User: The target is a flavin reductase family protein from Leifsonia.

Target sequence: MKAVRPLAEERLSPANGVTHVAVRPKVLYTGTPVFLVATENDEGTFNLAPASSYWALGQMMVLGIESDGQTIENLTRRADLTVNFASPELWSAVEVLAEVTGRNVVPDAKADRYRYVRDKFALAGLHPEASDLVVPPRVAECALQLEARARRLTTGIEPGYVIVEAEVVRVHADPRLLVDGTDRIDPQQWNPIIFSFRQYFQLGASLGARGSGEVDTVESDGPEAATTPGGAQ

Starting binder sequence: GLSDDQIDELYEEFNRPQFAEYNMEFPAVLVERMRALGLSYSQLSNDQIEQIFREFLEANGLGEEFEEMLEKVR

Co-folded model of the target and the binder:
């Protein structure tokens, strides 16, 4: 009969050397792709705003958008939008847009310094392209562009965000992103900006693919089930 | 100095195809200058924005083109 030491001792340290302290970080943006949302203003011009809270399942996407900005104001009245994924060379354009669109909920001391910008595309050095199925334009410089329609807006439990469930109705991709002769995005060519803890990163080297043993060449008729939470590679 | 509308027009002029080599580069210059001044974009004056445009275009040999842009928006 072997004696068993109390579990409260050090027997459960992981082999990879992970240890923990309890913390209270103010920022929990752990890493999601940056995208630019185009929406239609009441006067028929277009707003362009950066965001990074994104996930998708099948042809539906779910966005987390700040509640008191022009994007949500527009989507409350008009469901059409485009979602345009920014590659790393566009990070300064994204940052400039964030400085002017990141918030109607600005502390009172900053409210008198809010600057209205009529043409967000020109401000960012970006160019609109007409969409096929929705009213707002796509962003010409973004290699992956989604035309979409908002189907549901849900006010968040905490103040400051709205959950937008949108149906993707058209996908445009730079041919350089595609596996030759197909409609499939080559994950080795996909390199979005990742917004992580308020910094801009790009993807690192591939770690491998989800294993199946063989590659399916025919997609089923149904929506693709989620296979990996948390984002693109 | 330029009005808010004239600043908007300056950006629109700069976003024309004749500046294609430069207009996507300008945001990086703008971010650098905002950080050097310790100001957000909303805190820049119109005179500061004009000066940032001038310095960028002059550094790229486009000083005369900038003056033409100013003539168009004034």
């Amino acid at each position: 009969m072997k004696a068993v030491r109390p579990l409260a001792e050090e027997r459960l340290s992981p082999a990879n050397g992970v240890t923990h302290v309890a913390v209270r970080p103010k920022v929990l943006y752990t890493g999601t792709p940056v995208f630019l949302v185009a929406t239609e203003n009441d006067e028929g011009t277009f707003n362009l705003a950066p965001a990074s809270s994104y996930w998708a399942l099948g042809q539906m996407m779910v966005l987390g958008i700040e509640s008191d900005g022009q994007t949500i104001e527009n989507l409350t009245r008009r469901a059409d939008l485009t979602v345009n994924f920014a590659s790393p060379e566009l990070w300064s354009a994204v940052e400039v847009l964030a400085e002017v669109t990141g918030r109607n909920v600005v502390p009172d001391a900053k409210a008198d310094r809010y600057r209205y910008v009529r043409d967000k595309f020109a401000l960012a050095g970006l160019h609109p392209e007409a969409s096929d199925l929705v009213v707002p334009p796509r962003v010409a410089e973004c290699a992956l562009q989604l035309e979409a329609r908002a189907r549901r807006l849900t006010t968040g439990i905490e103040p400051g965000y709205v959950i937008v469930e949108a149906e993707v109705v058209r996908v445009h991709a730079d041919p350089r992103l595609l596996v030759d002769g197909t409609d499939r995005i080559d994950p080795q060519q996909w390199n979005p900006i990742i917004f992580s803890f308020r910094q801009y990163f790009q993807l690192g080297a591939s770690l491998g693919a989800r294993g199946s043993g063989e590659v399916d060449t025919v997609e089923s008729d149904g929506p693709e089930a989620a296979t990996t939470p948390g984002g693109a590679q | 100095g330029l009005s808010d509308d004239q600043i908007d027009e300056l950006y629109e002029e700069f976003n024309r195809p004749q500046f294609a080599e430069y207009n996507m580069e300008f945001p990086a210059v703008l971010v650098e200058r905002m950080r050097a001044l310790g100001l957000s974009y909303s805190q820049l004056s119109n005179d500061q924005i004009e000066q940032i445009f001038r310095e960028f275009l002059e550094a790229n040999g486009l000083g005369e083109e900038f003056e033409e842009m100013l003539e168009k928006v004034r």

Every structure and binding outcome discussed here is a computational prediction, not a measurement.

The first mutant is N15→M + S42→F. What do those binder residues touch, and how does it fare?

Advisor: N15, in helix 1, lies against target A122 and H127 and hydrogen-bonds to H127 and the backbone of L126. S42, in a loop, rests on target Y114 and hydrogen-bonds to the backbone of R115. The mutant badly underperforms the starting design in silico, with no reliable bound arrangement. Neither new side chain can replace those polar bonds, a plausible cause, though the two effects cannot be separated. The starting design remains the parent.

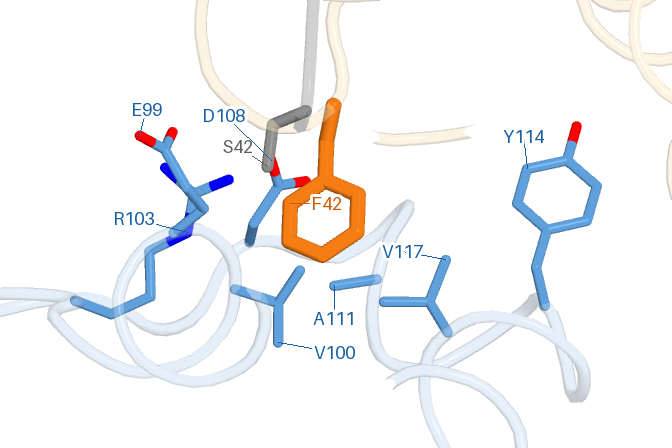
S42→F near target E99, V100 and Y114, with the old side chain in gray, the new one in orange and target residues in blue. Dashes in these pictures mark polar contacts in a single prediction; the text counts only contacts that most of the models share.

User: What about L44→N?

Advisor: This loop residue hydrogen-bonds to target R115 through its own backbone. The substitution is predicted to be very harmful, leaving the binder's placement uncertain. Asparagine could make the same backbone bond, so the contact does not explain the result. Leucine may help anchor the loop within the binder's fold.

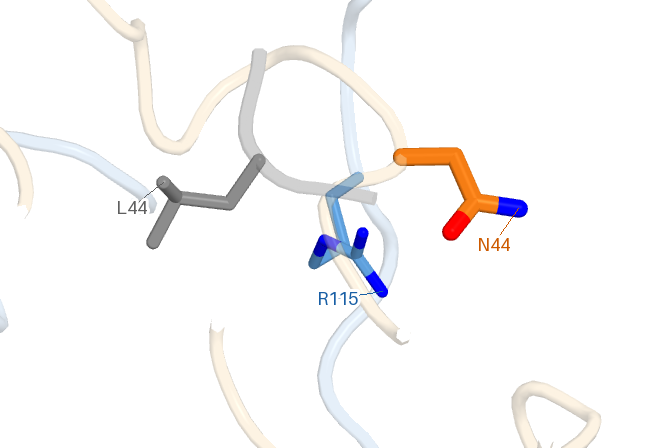
L44→N beside target R115, with the mutant overlaid on the parent's pose.

User: And N15→G?

Advisor: N15 supplies the hydrogen bonds to target L126 and H127. This mutant underperforms the parent in silico. Glycine only grazes H127, so the loss of asparagine's bonding and packing is the likely cost, perhaps along with a less stable helix.

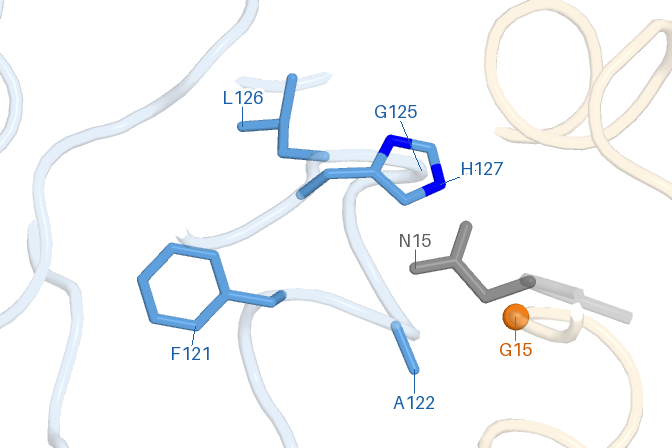
N15→G with target A122, L126 and H127.

User: How does A28→V + S42→A compare?

Advisor: A28, in helix 2, makes faint contact with target S92, while S42 engages target Y114 and the R115 backbone. The pair is predicted to be highly harmful, and no dependable complex emerges. Alanine lacks serine's hydroxyl, and valine is bulkier than alanine and less suited to a helix. Either could be responsible.

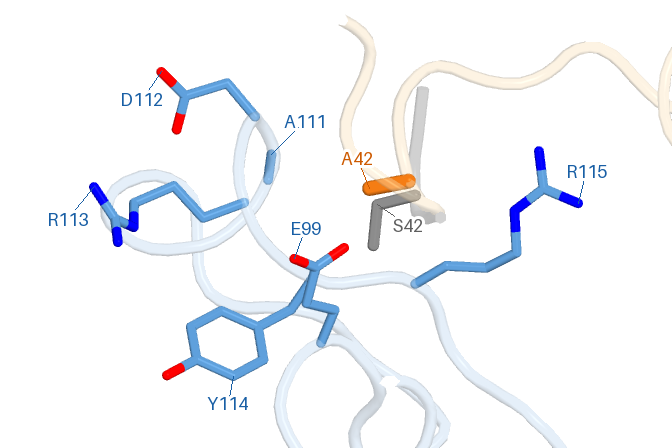
S42→A among target R113, Y114 and R115.

User: What happens with D4→E + E12→I?

Advisor: Both sit in helix 1. D4 just reaches target R115, and E12 forms a salt bridge with target R118 while lying near the like-charged D119. Together the substitutions are predicted to be harmless, about level with the parent, and are not kept. E4 forms a salt bridge with R115, I12 rests against D119, and binder E9 picks up a salt bridge to R118. Gains and losses may simply cancel.

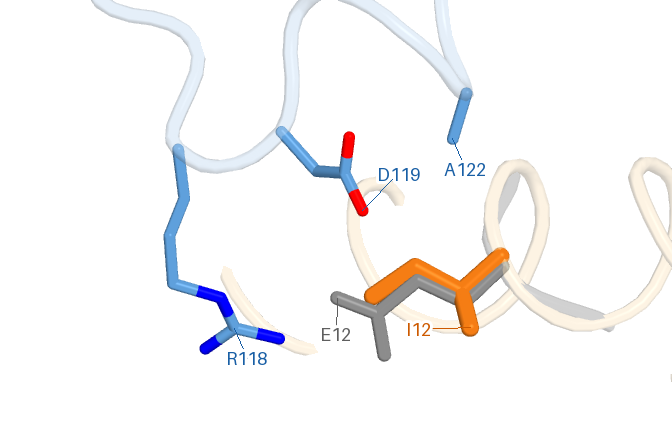
E12→I with target R118, D119 and A122.

User: What does D5→P do?

Advisor: D5, near the start of helix 1, only brushes target R118. The mutant outperforms the parent in silico and takes its place. P5 has equally little contact with R118, but binder D4 gains a salt bridge to target R115. Proline often fits a helix's first turn, so it may steady this end of the binder and help position its neighbors.

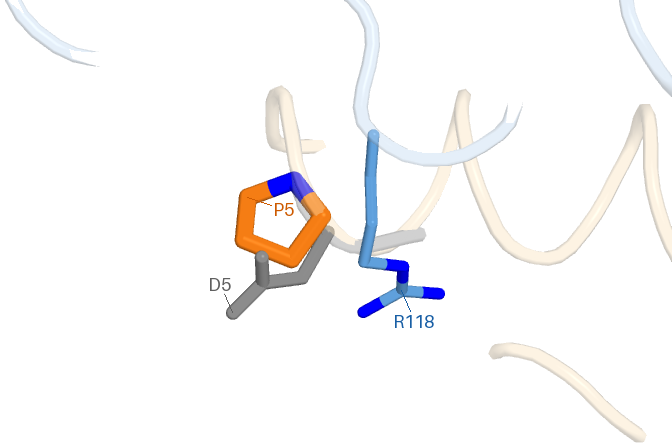
D5→P near target R118.

User: With P5 carried forward, how does E12→Y + N15→E do?

Advisor: In this parent, E12 pairs with target R118 and leans on D119. N15 keeps its hydrogen bonds and nestles against target A122, G125 and H127. In silico, the mutant underperforms by a wide margin and cannot be placed with confidence. Tyrosine removes a charge facing R118, and glutamate cannot donate a hydrogen bond to the target backbone as asparagine can. Both may contribute.

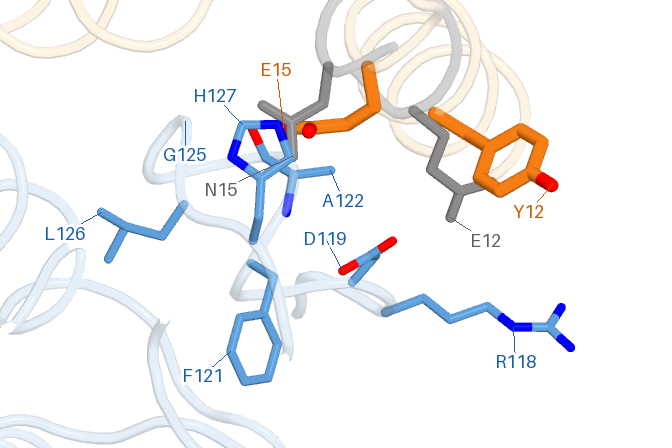
E12→Y + N15→E with target R118, D119, L126 and H127.

User: And P27→A?

Advisor: P27, in helix 2, sits against target S92, A93 and A124. Alanine here is predicted to be severely harmful, with no trustworthy binding geometry. The proline ring probably fills the space among these small residues better than a methyl group does, and it may also set the local backbone shape.

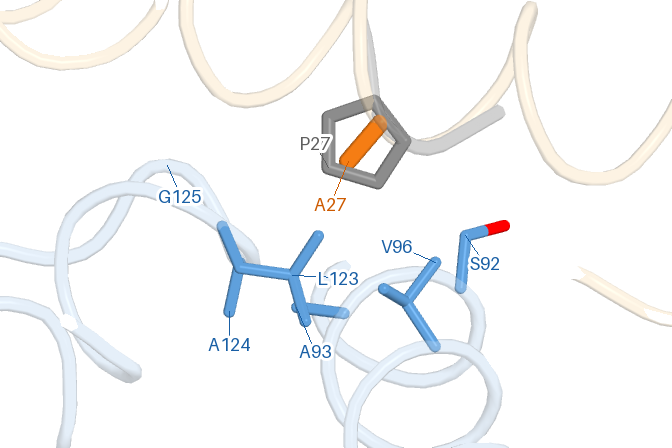
P27→A facing target S92, A93 and A124.

User: What about A28→V by itself?

Advisor: A28 has only its glancing contact with target S92. Even alone, the substitution is predicted to be very harmful. Valine presses more closely on S92, while binder E12 loses its packing with target D119 and binder N15 with target G125. The added bulk may nudge the binder out of position. This could account for the earlier A28→V + S42→A result, so the effect of S42→A stays unknown.

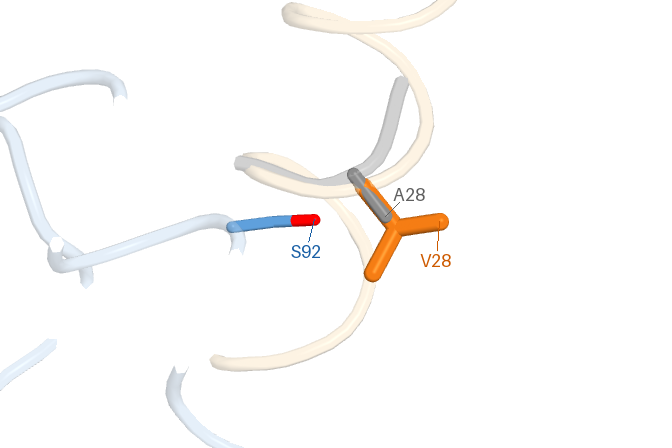
A28→V beside target S92.

User: How does N15→M + N46→Q fare?

Advisor: N15 bonds to target L126 and H127, and N46, in helix 3, hydrogen-bonds to target R115. The mutant greatly underperforms the parent in silico, and its position on the target is unresolved. Losing the amide at position 15 is a likely cause, consistent with the other mutants there, but the longer side chain at 46 could also matter.

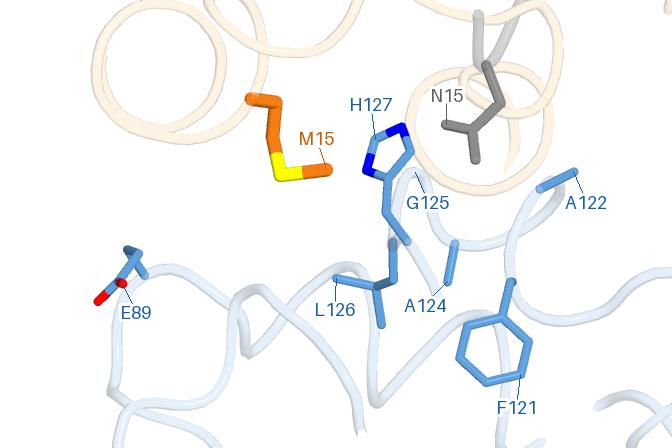
N15→M near target A122, G125, L126 and H127, with the mutant overlaid on the parent's pose.

User: What comes of N23→L + R35→G?

Advisor: Both lie in helix 2. N23 skims target G125 and H127, and R35 forms a salt bridge with target E95. This combination is predicted to be strongly harmful. L23 remains peripheral, and G35 has no consistent target contact. Binder V31 and Y41 gain packing on target W91 and V96, respectively, but helix 1 loses its salt bridge to target R115 and its packing on D119 and G125. Removing the arginine and loosening the helix with glycine may shift the binder, though a role for L23 cannot be excluded.

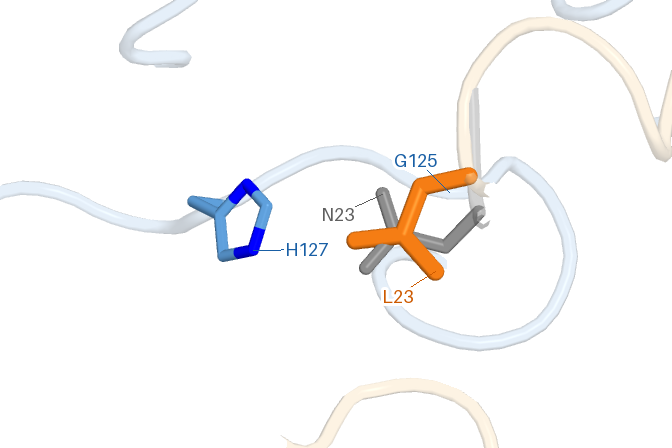
N23→L with target G125 and H127.

User: And E9→D?

Advisor: E9, in helix 1, makes only marginal contact with target R118. Shortening it is predicted to be helpful, and D9 joins P5 in the parent. Aspartate forms a salt bridge with R118. Since the charge is unchanged, the benefit probably comes from geometry, with the shorter, less flexible side chain holding its carboxylate where the arginine can meet it.

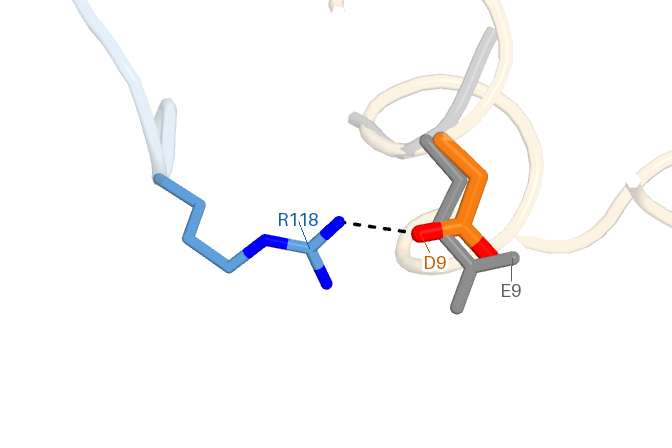
E9→D beside target R118.

User: On that parent, what does D8→Q + N23→S do?

Advisor: D8, in helix 1, lies against target R118, and N23 lightly contacts target G125 and H127. The mutant outperforms the parent in silico, so both substitutions are carried forward. Q8 hydrogen-bonds to the backbone of target Y116 and R118 and packs against V117 and R118. S23 only brushes target A124, G125 and H127, and binder M24 loses its packing with target E141. Glutamine's longer reach and ability to both donate and accept hydrogen bonds offer a plausible explanation, but neither substitution is tested alone.

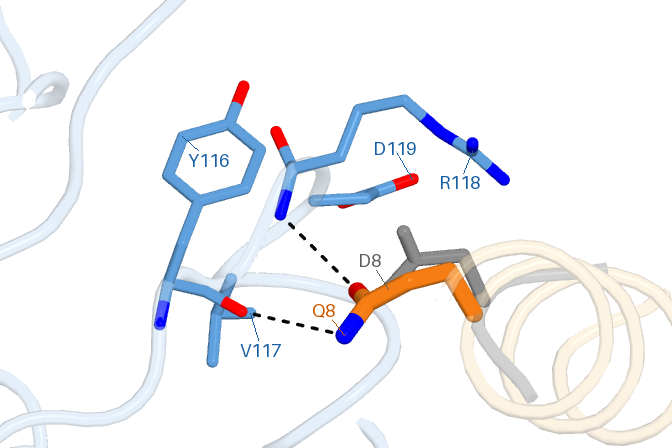
D8→Q along target Y116, V117 and R118.

User: How about P27→L?

Advisor: P27 occupies the patch formed by target S92, A93 and A124. With leucine there, the binder underperforms the parent in silico. L27 touches the same patch, binder D4 and Q8 gain packing on target Y116, and binder M24 meets target A93. However, binder E12 and L30 lose their packing on target D119 and V96, respectively. With both alanine and leucine predicted to be harmful, proline's particular shape or rigidity seems to matter.

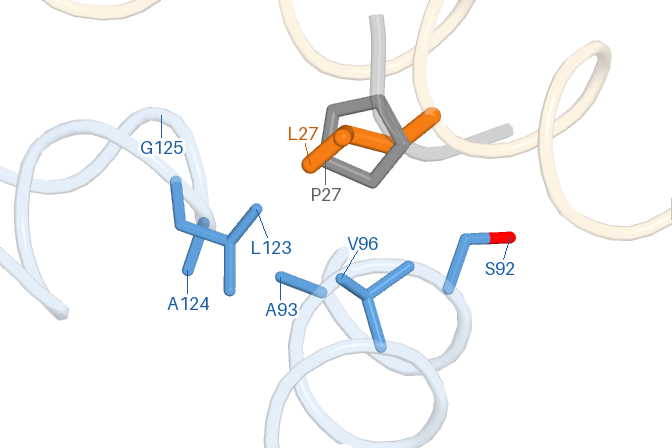
P27→L with target S92, A93, V96 and A124.

User: What is the result for D9→L + L30→H?

Advisor: D9 makes its salt bridge with target R118, and L30, in helix 2, rests on target V96. The pair is predicted to be very harmful. Both new side chains hardly reach those partners, and packing is lost between binder M24 and target L90 and between binder Y41 and target E99. Leucine cannot pair with arginine's charge, and histidine is a more polar partner for valine, so either mismatch could explain the drop.

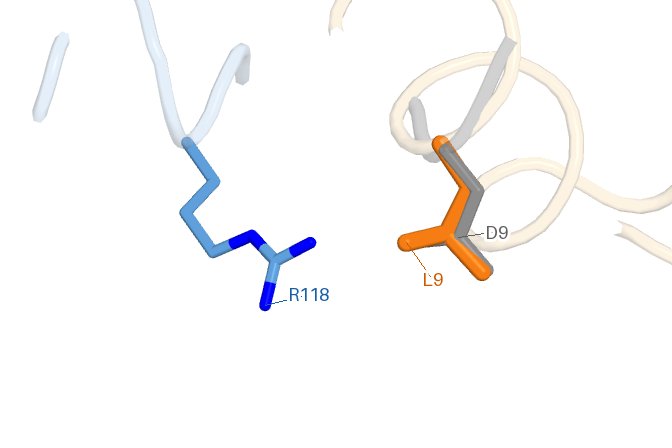
D9→L near target R118.

User: Which design is best overall?

Advisor: It is the one carrying D5→P + D8→Q + E9→D + N23→S. It far outperforms the starting design in silico, and its interface is predicted with confidence.

Final binder sequence: GLSDPQIQDLYEEFNRPQFAEYSMEFPAVLVERMRALGLSYSQLSNDQIEQIFREFLEANGLGEEFEEMLEKVR

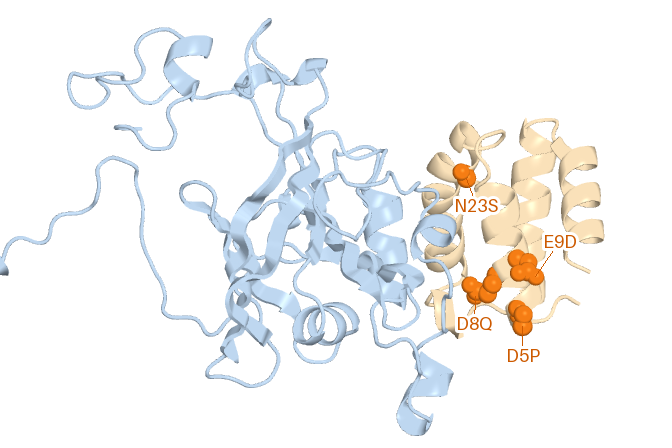
The whole final complex, with the target in pale blue, the binder in pale orange and side chains that differ from the start as orange spheres.

User: What does this target want from a binder?

Advisor: Along helix 1, the predictions favor acidic side chains facing the target's arginines: binder D4 toward R115, and binder D9 and E12 toward R118, although E12 is replaceable in one double mutant. They also favor amides that reach the target backbone, with N15 at L126 and probably Q8 at Y116 and R118. Proline is favored at binder position 5, apparently for structural reasons.

In helix 2, the modelled interface uses nonpolar packing, with P27 on target S92, A93 and A124, L30 on target V96, and a small residue at position 28. Binder S42, the L44 backbone and N46 hydrogen-bond to target R115. Binder Y11 and Y41 cover target L123 and its surroundings, while binder M24 and V31 meet target L90 and W91, respectively, but no substitution tests those positions.

The predictions argue against replacing N15 or P27, putting valine at 28, or exchanging L44 for a polar residue such as asparagine. Changes at L30, R35, S42 and N46 also call for caution, though that evidence comes only from double mutants.